The surface this nanobody covers on the ester cyclase from a Rubrobacteraceae bacterium is a pocket built from strands and helices, lined with aromatic and polar side chains, together with the loops and helix beside it. All structures and binding effects here are computed predictions, not experimental measurements.

Target sequence: MSVEENKAIVRREQGELWNHTGSLDAAAELFAPDRVEDAKLEAANVRRGFPDLESTIEDLIAERDKVVAHWRAQATHQGEYMGIPPTGNRVNFRGISIYRIEGGQIAESWGVSDLLGLMQQLGAIREPGQAQGA

Starting nanobody: EVQLQASGGGFVQPGGSLRLSCAASGATLKYTFLGWFRQAPGKEREFVSAIIMFLPPNHYYADSVKGRFTISRDNSKNTVYLQMNSLRAEDTATYYCAWMPFSYWFGGRTYWGQGTQVTVSS

Numbering runs sequentially along each chain, without an antibody scheme.

We begin with I52M and R109N. The binder's Ile52, in CDR2, rests against target Leu116, and its Arg109, in CDR3, against target Glu42. With these mutations, the binder is predicted to grip far worse, so the starting design stays. No reliable pose emerges to show which change does the damage.

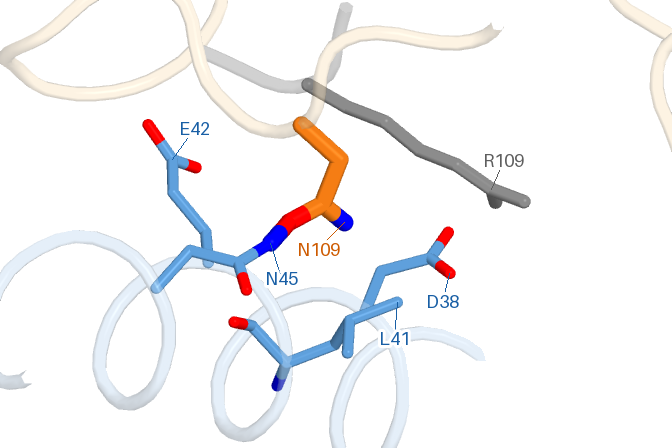
R109N near target Asp38, Leu41, Glu42 and Asn45, with the old side chain gray, the new one orange and target residues blue. In every panel, a dashed line is a polar contact in that particular model; only those that persist from model to model count as bonds in the text.

Next come F33Y in CDR1 and Y104N, W105G and G107V in CDR3. Phe33 touches target Met82 and Leu115, Tyr104 target Phe31, Tyr99, Ser109 and Trp110, and Trp105 target Trp18 and Glu42; Gly107 makes only glancing contact. Engineered into the starting design, the set tightens predicted binding and is carried forward.

The pose shifts. Asn104 hydrogen-bonds to target Glu13 and Tyr99, while the backbones of Gly105 and Val107 bond to target Ser113 and Tyr81, respectively. Shedding two large rings may let the loop settle against polar partners, although it gives up a backbone bond to target Gly111.

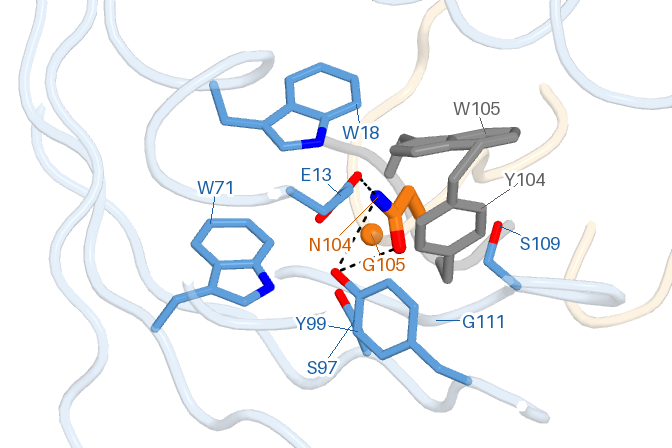
Y104N and W105G among target Glu13, Trp18, Ser97 and Tyr99.

The next step pairs L55I with T110V. Leu55 has no lasting contact, and Thr110 just grazes target Met82. Relative to the best design so far, the modelled association is about the same, and neither mutation is kept. Val110 and the binder's Phe37 now lean on Met82, without evident benefit.

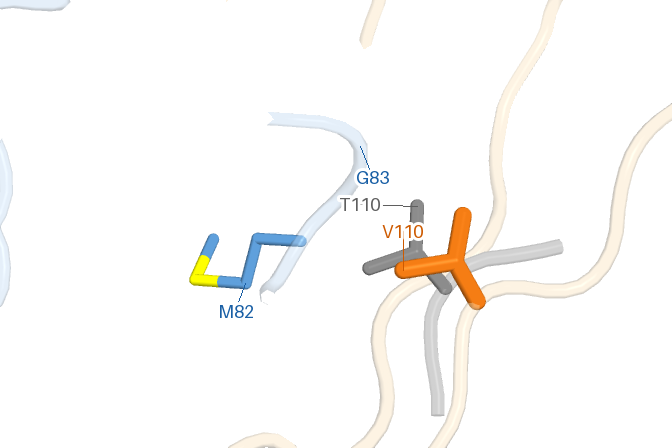
T110V beside target Met82 and Gly83.

Y33R, F102L, F106L and R109Y follow. Tyr33 and Phe102 share target Leu115, Phe106 sits among target Trp18, Trp71 and Phe93, and Arg109 forms a salt bridge with target Asp38. Computationally, this variant binds far less favorably and is dropped. It has no dependable pose; losing aromatic packing and a charge pair together may be too much.

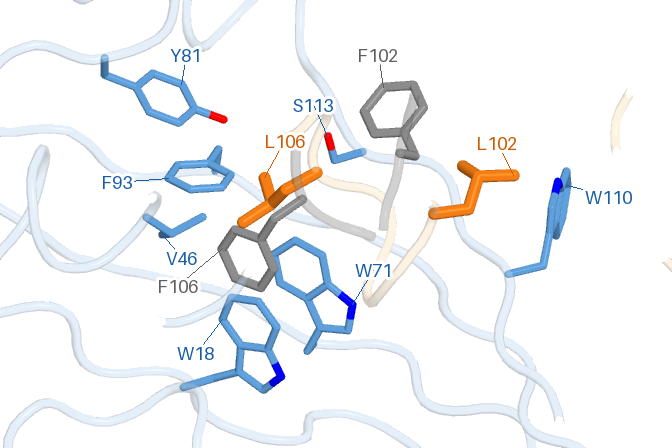
F106L and F102L with target Trp18, Trp71, Phe93 and Trp110.

Now take Y31I, Y33W, F54Y and F106W. Tyr31 lies against target Trp110 and Val112, Tyr33 against target Leu115, and Phe106 in the aromatic pocket; Phe54 has no steady partner. The prediction reads as affinity-enhancing, and all four are kept.

Trp106 retains the old pocket contacts and adds target Phe50, Leu53 and Tyr81. Trp33 still meets Leu115, while Ile31 and Tyr54 hold nothing steadily. Fuller occupation of the pocket is the likeliest explanation, though F106W is not tested alone.

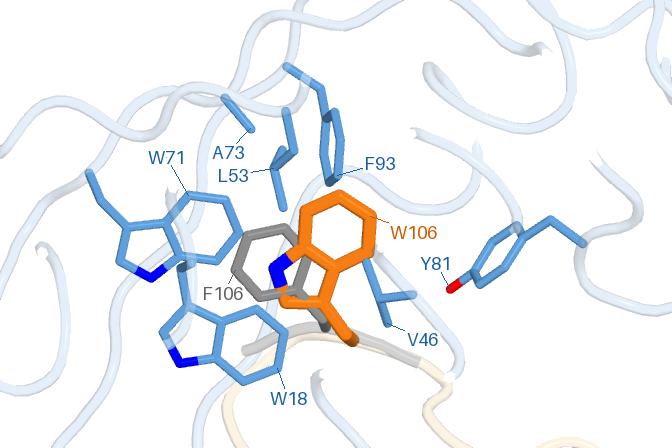
F106W among target Trp18, Leu53, Trp71, Tyr81 and Phe93.

S103L, V107F, R109D and T110W all fall in CDR3. Ser103 hydrogen-bonds to target Glu42, Val107 touches target Met82 and Leu115, Arg109 pairs with target Asp38 and Glu42, and Thr110 brushes Met82. With these mutations, the predicted grip is far worse, and they are discarded. There is no trustworthy pose, but I would expect an aspartate facing those carboxylates to be repelled.

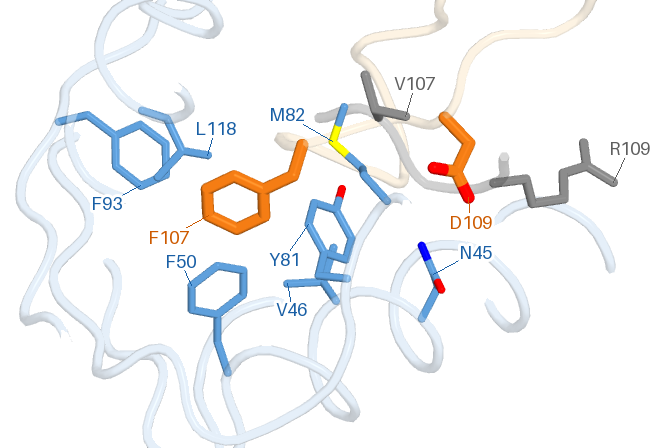
V107F and R109D near target Asn45, Val46, Tyr81 and Met82.

S103A and G108P change the serine bonded to target Glu42 and the glycine whose backbone bonds to target Asn45. Built into the best design so far, they loosen predicted binding and are not kept. The binder adopts a different pose in which neither new residue holds a contact. Alanine lacks the hydroxyl, and proline restricts the backbone and removes its amide hydrogen, so either could unseat the loop.

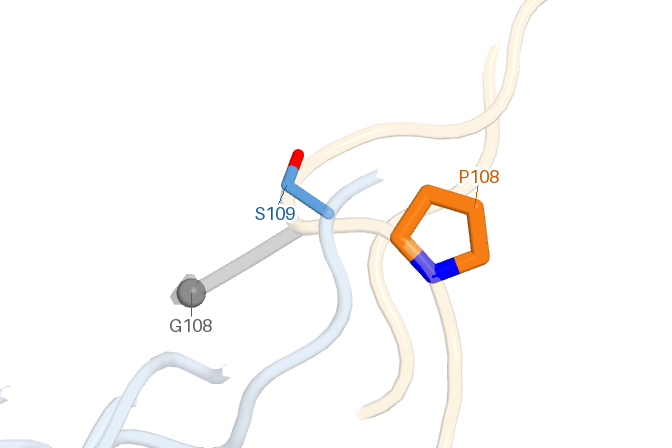
G108P near target Ser109, with the old binder laid onto the new pose.

Then come S103Y, G105N, V107I and R109S. Ser103 and Arg109 engage the target's acidic helix around Glu42, Gly105 bonds to target Ser113, and Val107 touches target Met82 and Leu115. Relative to the best design so far, the computed association weakens, so the set is left behind.

New hydrogen bonds do form, from Asn105 to target Ser97 and from the binder's Ser109 to target Glu42 and Asn45. However, the arginine's salt bridges disappear and Asn104 loses its own bonds to Ser97, which plausibly outweighs the gains.

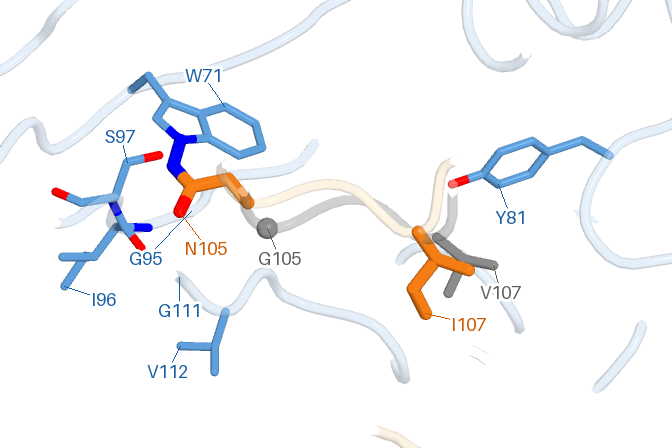
G105N and V107I with target Trp71, Tyr81 and Ser97.

G105T and W106Q replace the glycine bonded to target Ser113 and the tryptophan in the aromatic pocket. Computationally, the variant binds far less favorably and is rejected. No pose is convincing, but a polar glutamine seems a poor substitute for an indole among so many hydrophobic side chains.

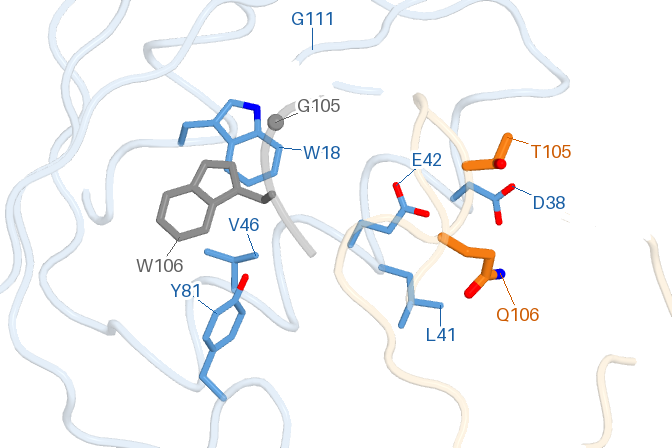
W106Q and G105T near target Trp18, Glu42, Val46 and Tyr81, with the variant laid onto the earlier design's pose.

F102I now accompanies T110V. Phe102 contacts target Leu115, and Thr110 skims target Met82. This pair is predicted to enhance affinity and is carried forward.

Ile102 keeps Leu115, Val110 settles on Met82, and the binder's Trp33 gains target Leu116, Met119 and Ile125. Since T110V made little difference alongside L55I, I suspect the smaller residue at 102 helps Trp33 seat, though the two mutations may cooperate.

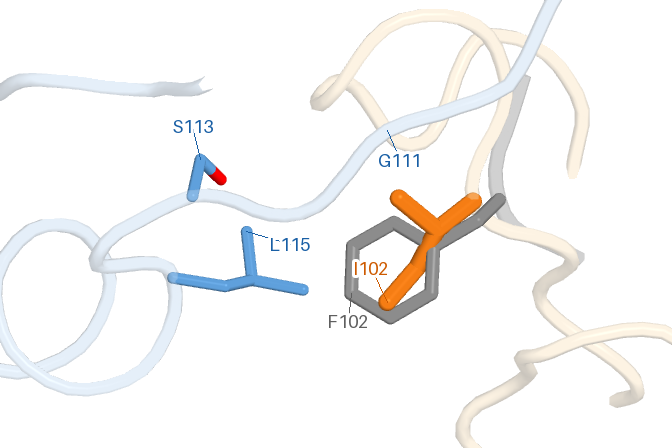
F102I beside target Gly111, Ser113 and Leu115.

Consider N104R with R109Y. Asn104 hydrogen-bonds to target Glu13, Ser97 and Tyr99, and Arg109 pairs with target Asp38. With both replaced, the binder is expected to grip worse, so neither change stays. Arg104 forms salt bridges with target Glu13 and Glu42, while Tyr109 touches only target Leu41. The new charge pairs apparently do not repay the lost hydrogen bonds and Asp38 bridge.

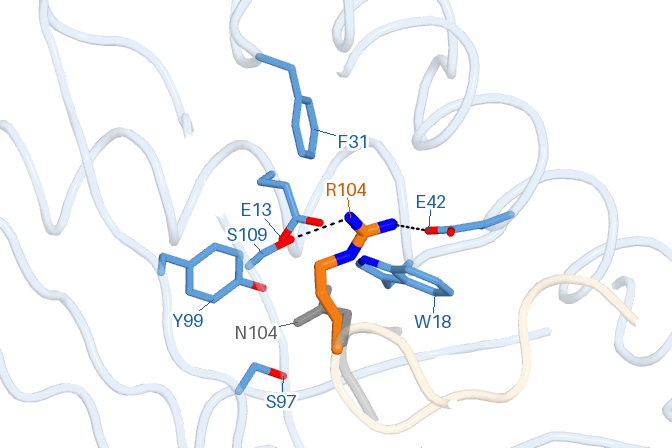
N104R among target Glu13, Trp18, Glu42 and Tyr99.

W33R, S103R, N104R and R109K come next. Trp33 covers the hydrophobic patch around target Leu115, while Ser103, Asn104 and Arg109 engage target Glu42, Glu13 and Asp38, respectively. Engineered into the best design so far, they greatly loosen modelled binding and are dropped. Without a reliable pose, I can only suggest that nearby acids cannot compensate for so much crowded positive charge.

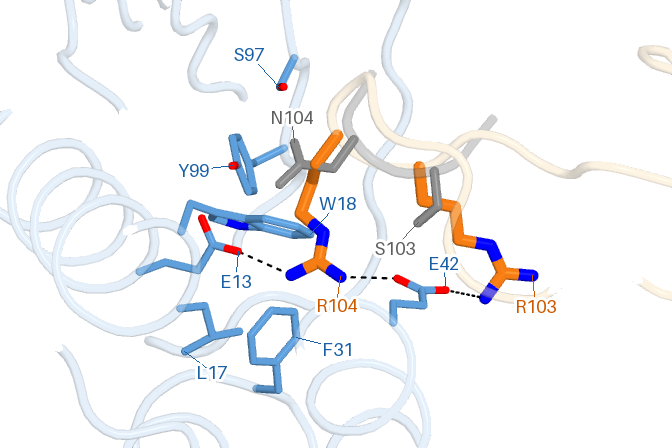
N104R and S103R near target Glu13, Trp18, Phe31 and Glu42.

N104H and R109L alter the asparagine bonded to target Glu13, Ser97 and Tyr99 and the arginine paired with target Asp38. Relative to the best design so far, the predicted association is far weaker, and the pair is set aside.

His104 bonds to target Glu13 and Ser109 but not Tyr99, and Leu109 touches target Leu41 and Glu42 without a salt bridge. The binder's Trp33 also loses target Leu116, Met119 and Ile125, suggesting that the disturbance spreads beyond CDR3.

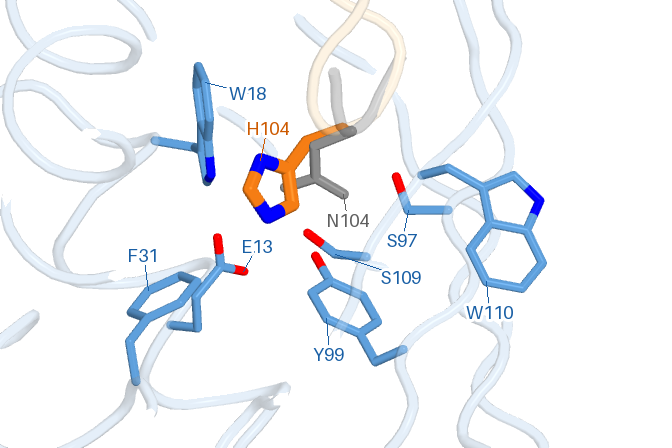
N104H with target Glu13, Ser97, Tyr99 and Ser109.

N104S and V107P change that same asparagine and the valine resting on target Met82. Computationally, this binder compares unfavorably and is not retained. Ser104 keeps the backbone bond to target Ser97 but trades the asparagine's side-chain partners for target Ser109. Pro107 preserves the bond to target Tyr81, while Trp33 slips off target Leu116 and Ile125. Serine may be too short to span the polar site.

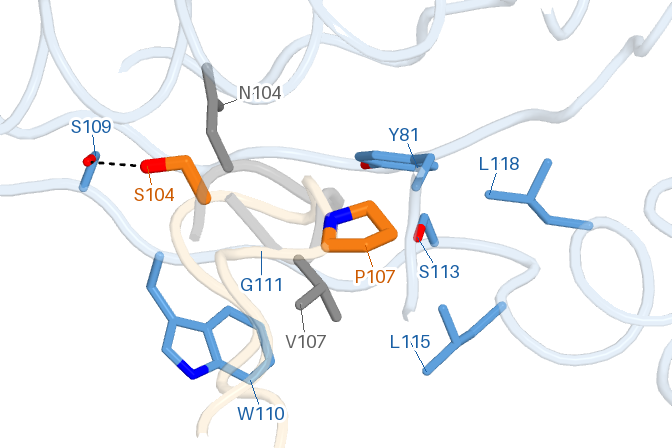
N104S and V107P near target Tyr81, Ser109 and Leu115.

N104D, G105T, W106T and R109Y change the residues that meet the target's Glu13, Ser113, aromatic pocket and Asp38, respectively. The prediction is strongly affinity-reducing, and the best design so far stands. No credible pose results; an acid beside Glu13 and an underfilled pocket are both plausible causes.

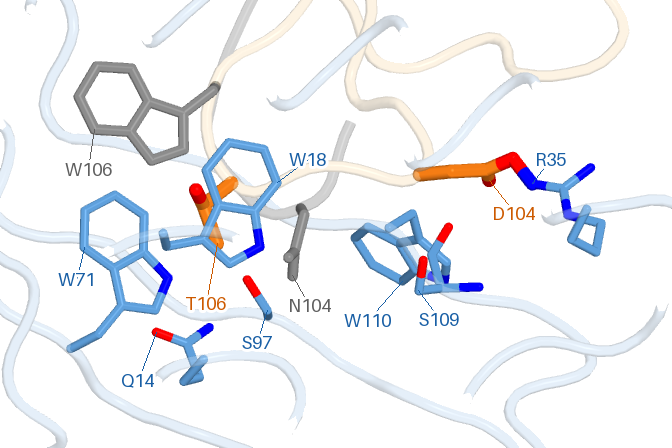
W106T and N104D with target Gln14, Trp18, Trp71 and Ser97.

Another step combines K30S, W33Y, N104R and W106L. Lys30 has no steady contact, Trp33 covers the hydrophobic patch, Asn104 occupies the polar site and Trp106 the aromatic pocket. With this set, the modelled grip is worse, and it is not adopted. Arg104 again pairs with target Glu13 and Glu42, but Tyr33 reaches only target Leu115, and Leu106 only target Trp18, Trp71 and Phe93. Reduced hydrophobic burial probably contributes.

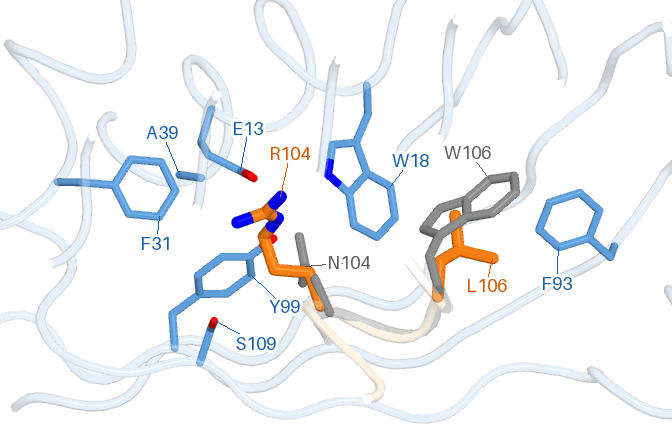
N104R and W106L among target Glu13, Trp18, Phe93 and Tyr99.

W33Y, N104R, W106G and V110T affect the same three sites, plus the contact with target Met82. Introduced into the best design so far, they sharply loosen predicted binding and are discarded. The pose is uncertain, but glycine leaves no side chain for the pocket, which seems costly.

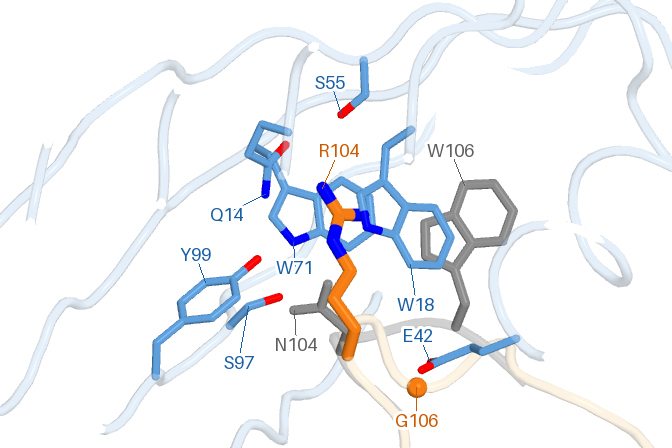
N104R and W106G near target Trp18, Glu42, Trp71 and Tyr99.

I31N and N58L lie in CDR1 and CDR2. Ile31 lightly brushes target Trp110 and Val112, and Asn58 has no regular partner. Relative to the best design so far, they strengthen the computed association, and both are kept.

Asn31 hydrogen-bonds to the backbone of target Gly111, and the binder's framework Arg45 gains a salt bridge with target Glu80. Leu58 makes no steady contact, so the new bond at 31 is an attractive explanation, though the mutations are not separated.

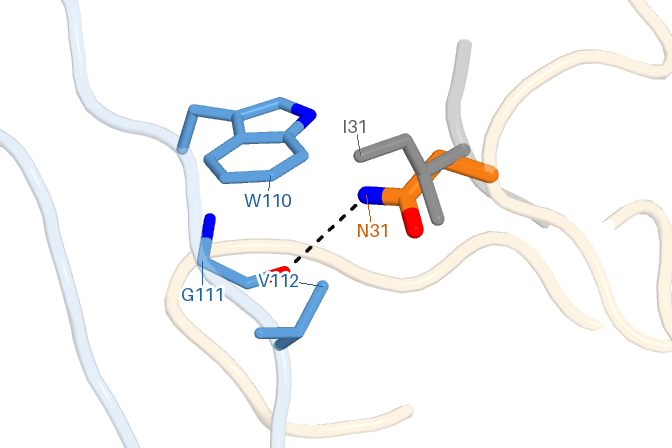
I31N beside target Trp110, Gly111 and Val112.

This is the best design overall, predicted to bind far better than the start, with a confidently modelled interface. It carries Y31N, F33W, F54Y, N58L, F102I, Y104N, W105G, F106W, G107V and T110V.

Final nanobody: EVQLQASGGGFVQPGGSLRLSCAASGATLKNTWLGWFRQAPGKEREFVSAIIMYLPPLHYYADSVKGRFTISRDNSKNTVYLQMNSLRAEDTATYYCAWMPISNGWVGRVYWGQGTQVTVSS

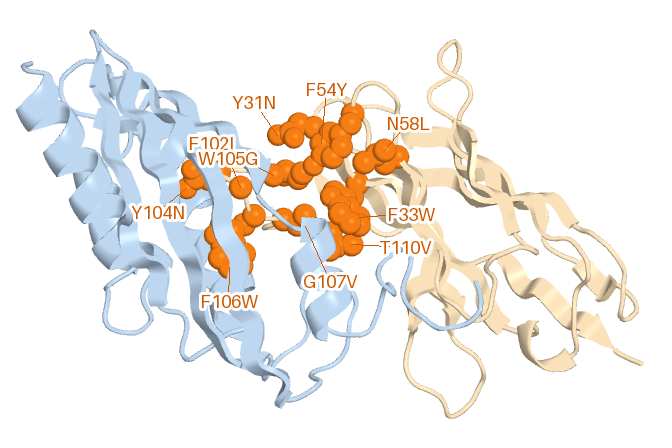
The whole final complex, with the target pale blue, the binder pale orange and side chains that differ from the start as orange spheres.

Because the mutations came in groups, individual preferences remain inferences. The predictions favor a CDR3 with tryptophan at 106 to fill the aromatic pocket and asparagine at 104 to bond with target Glu13, Ser97 and Tyr99. Glycines at 105 and 108 supply backbone bonds, while Ser103 and Arg109 complement the target's acidic helix. Around the pocket, they favor tryptophan at 33 and isoleucine at 102 on the target's Leu115 patch, valines at 107 and 110 against target Met82, and asparagine at 31 facing the target backbone. They disfavor sets that put small or polar residues at 106, replace Asn104, Arg109 or those glycines, or bring arginine onto the hydrophobic patch, even when new hydrogen bonds or salt bridges appear in exchange.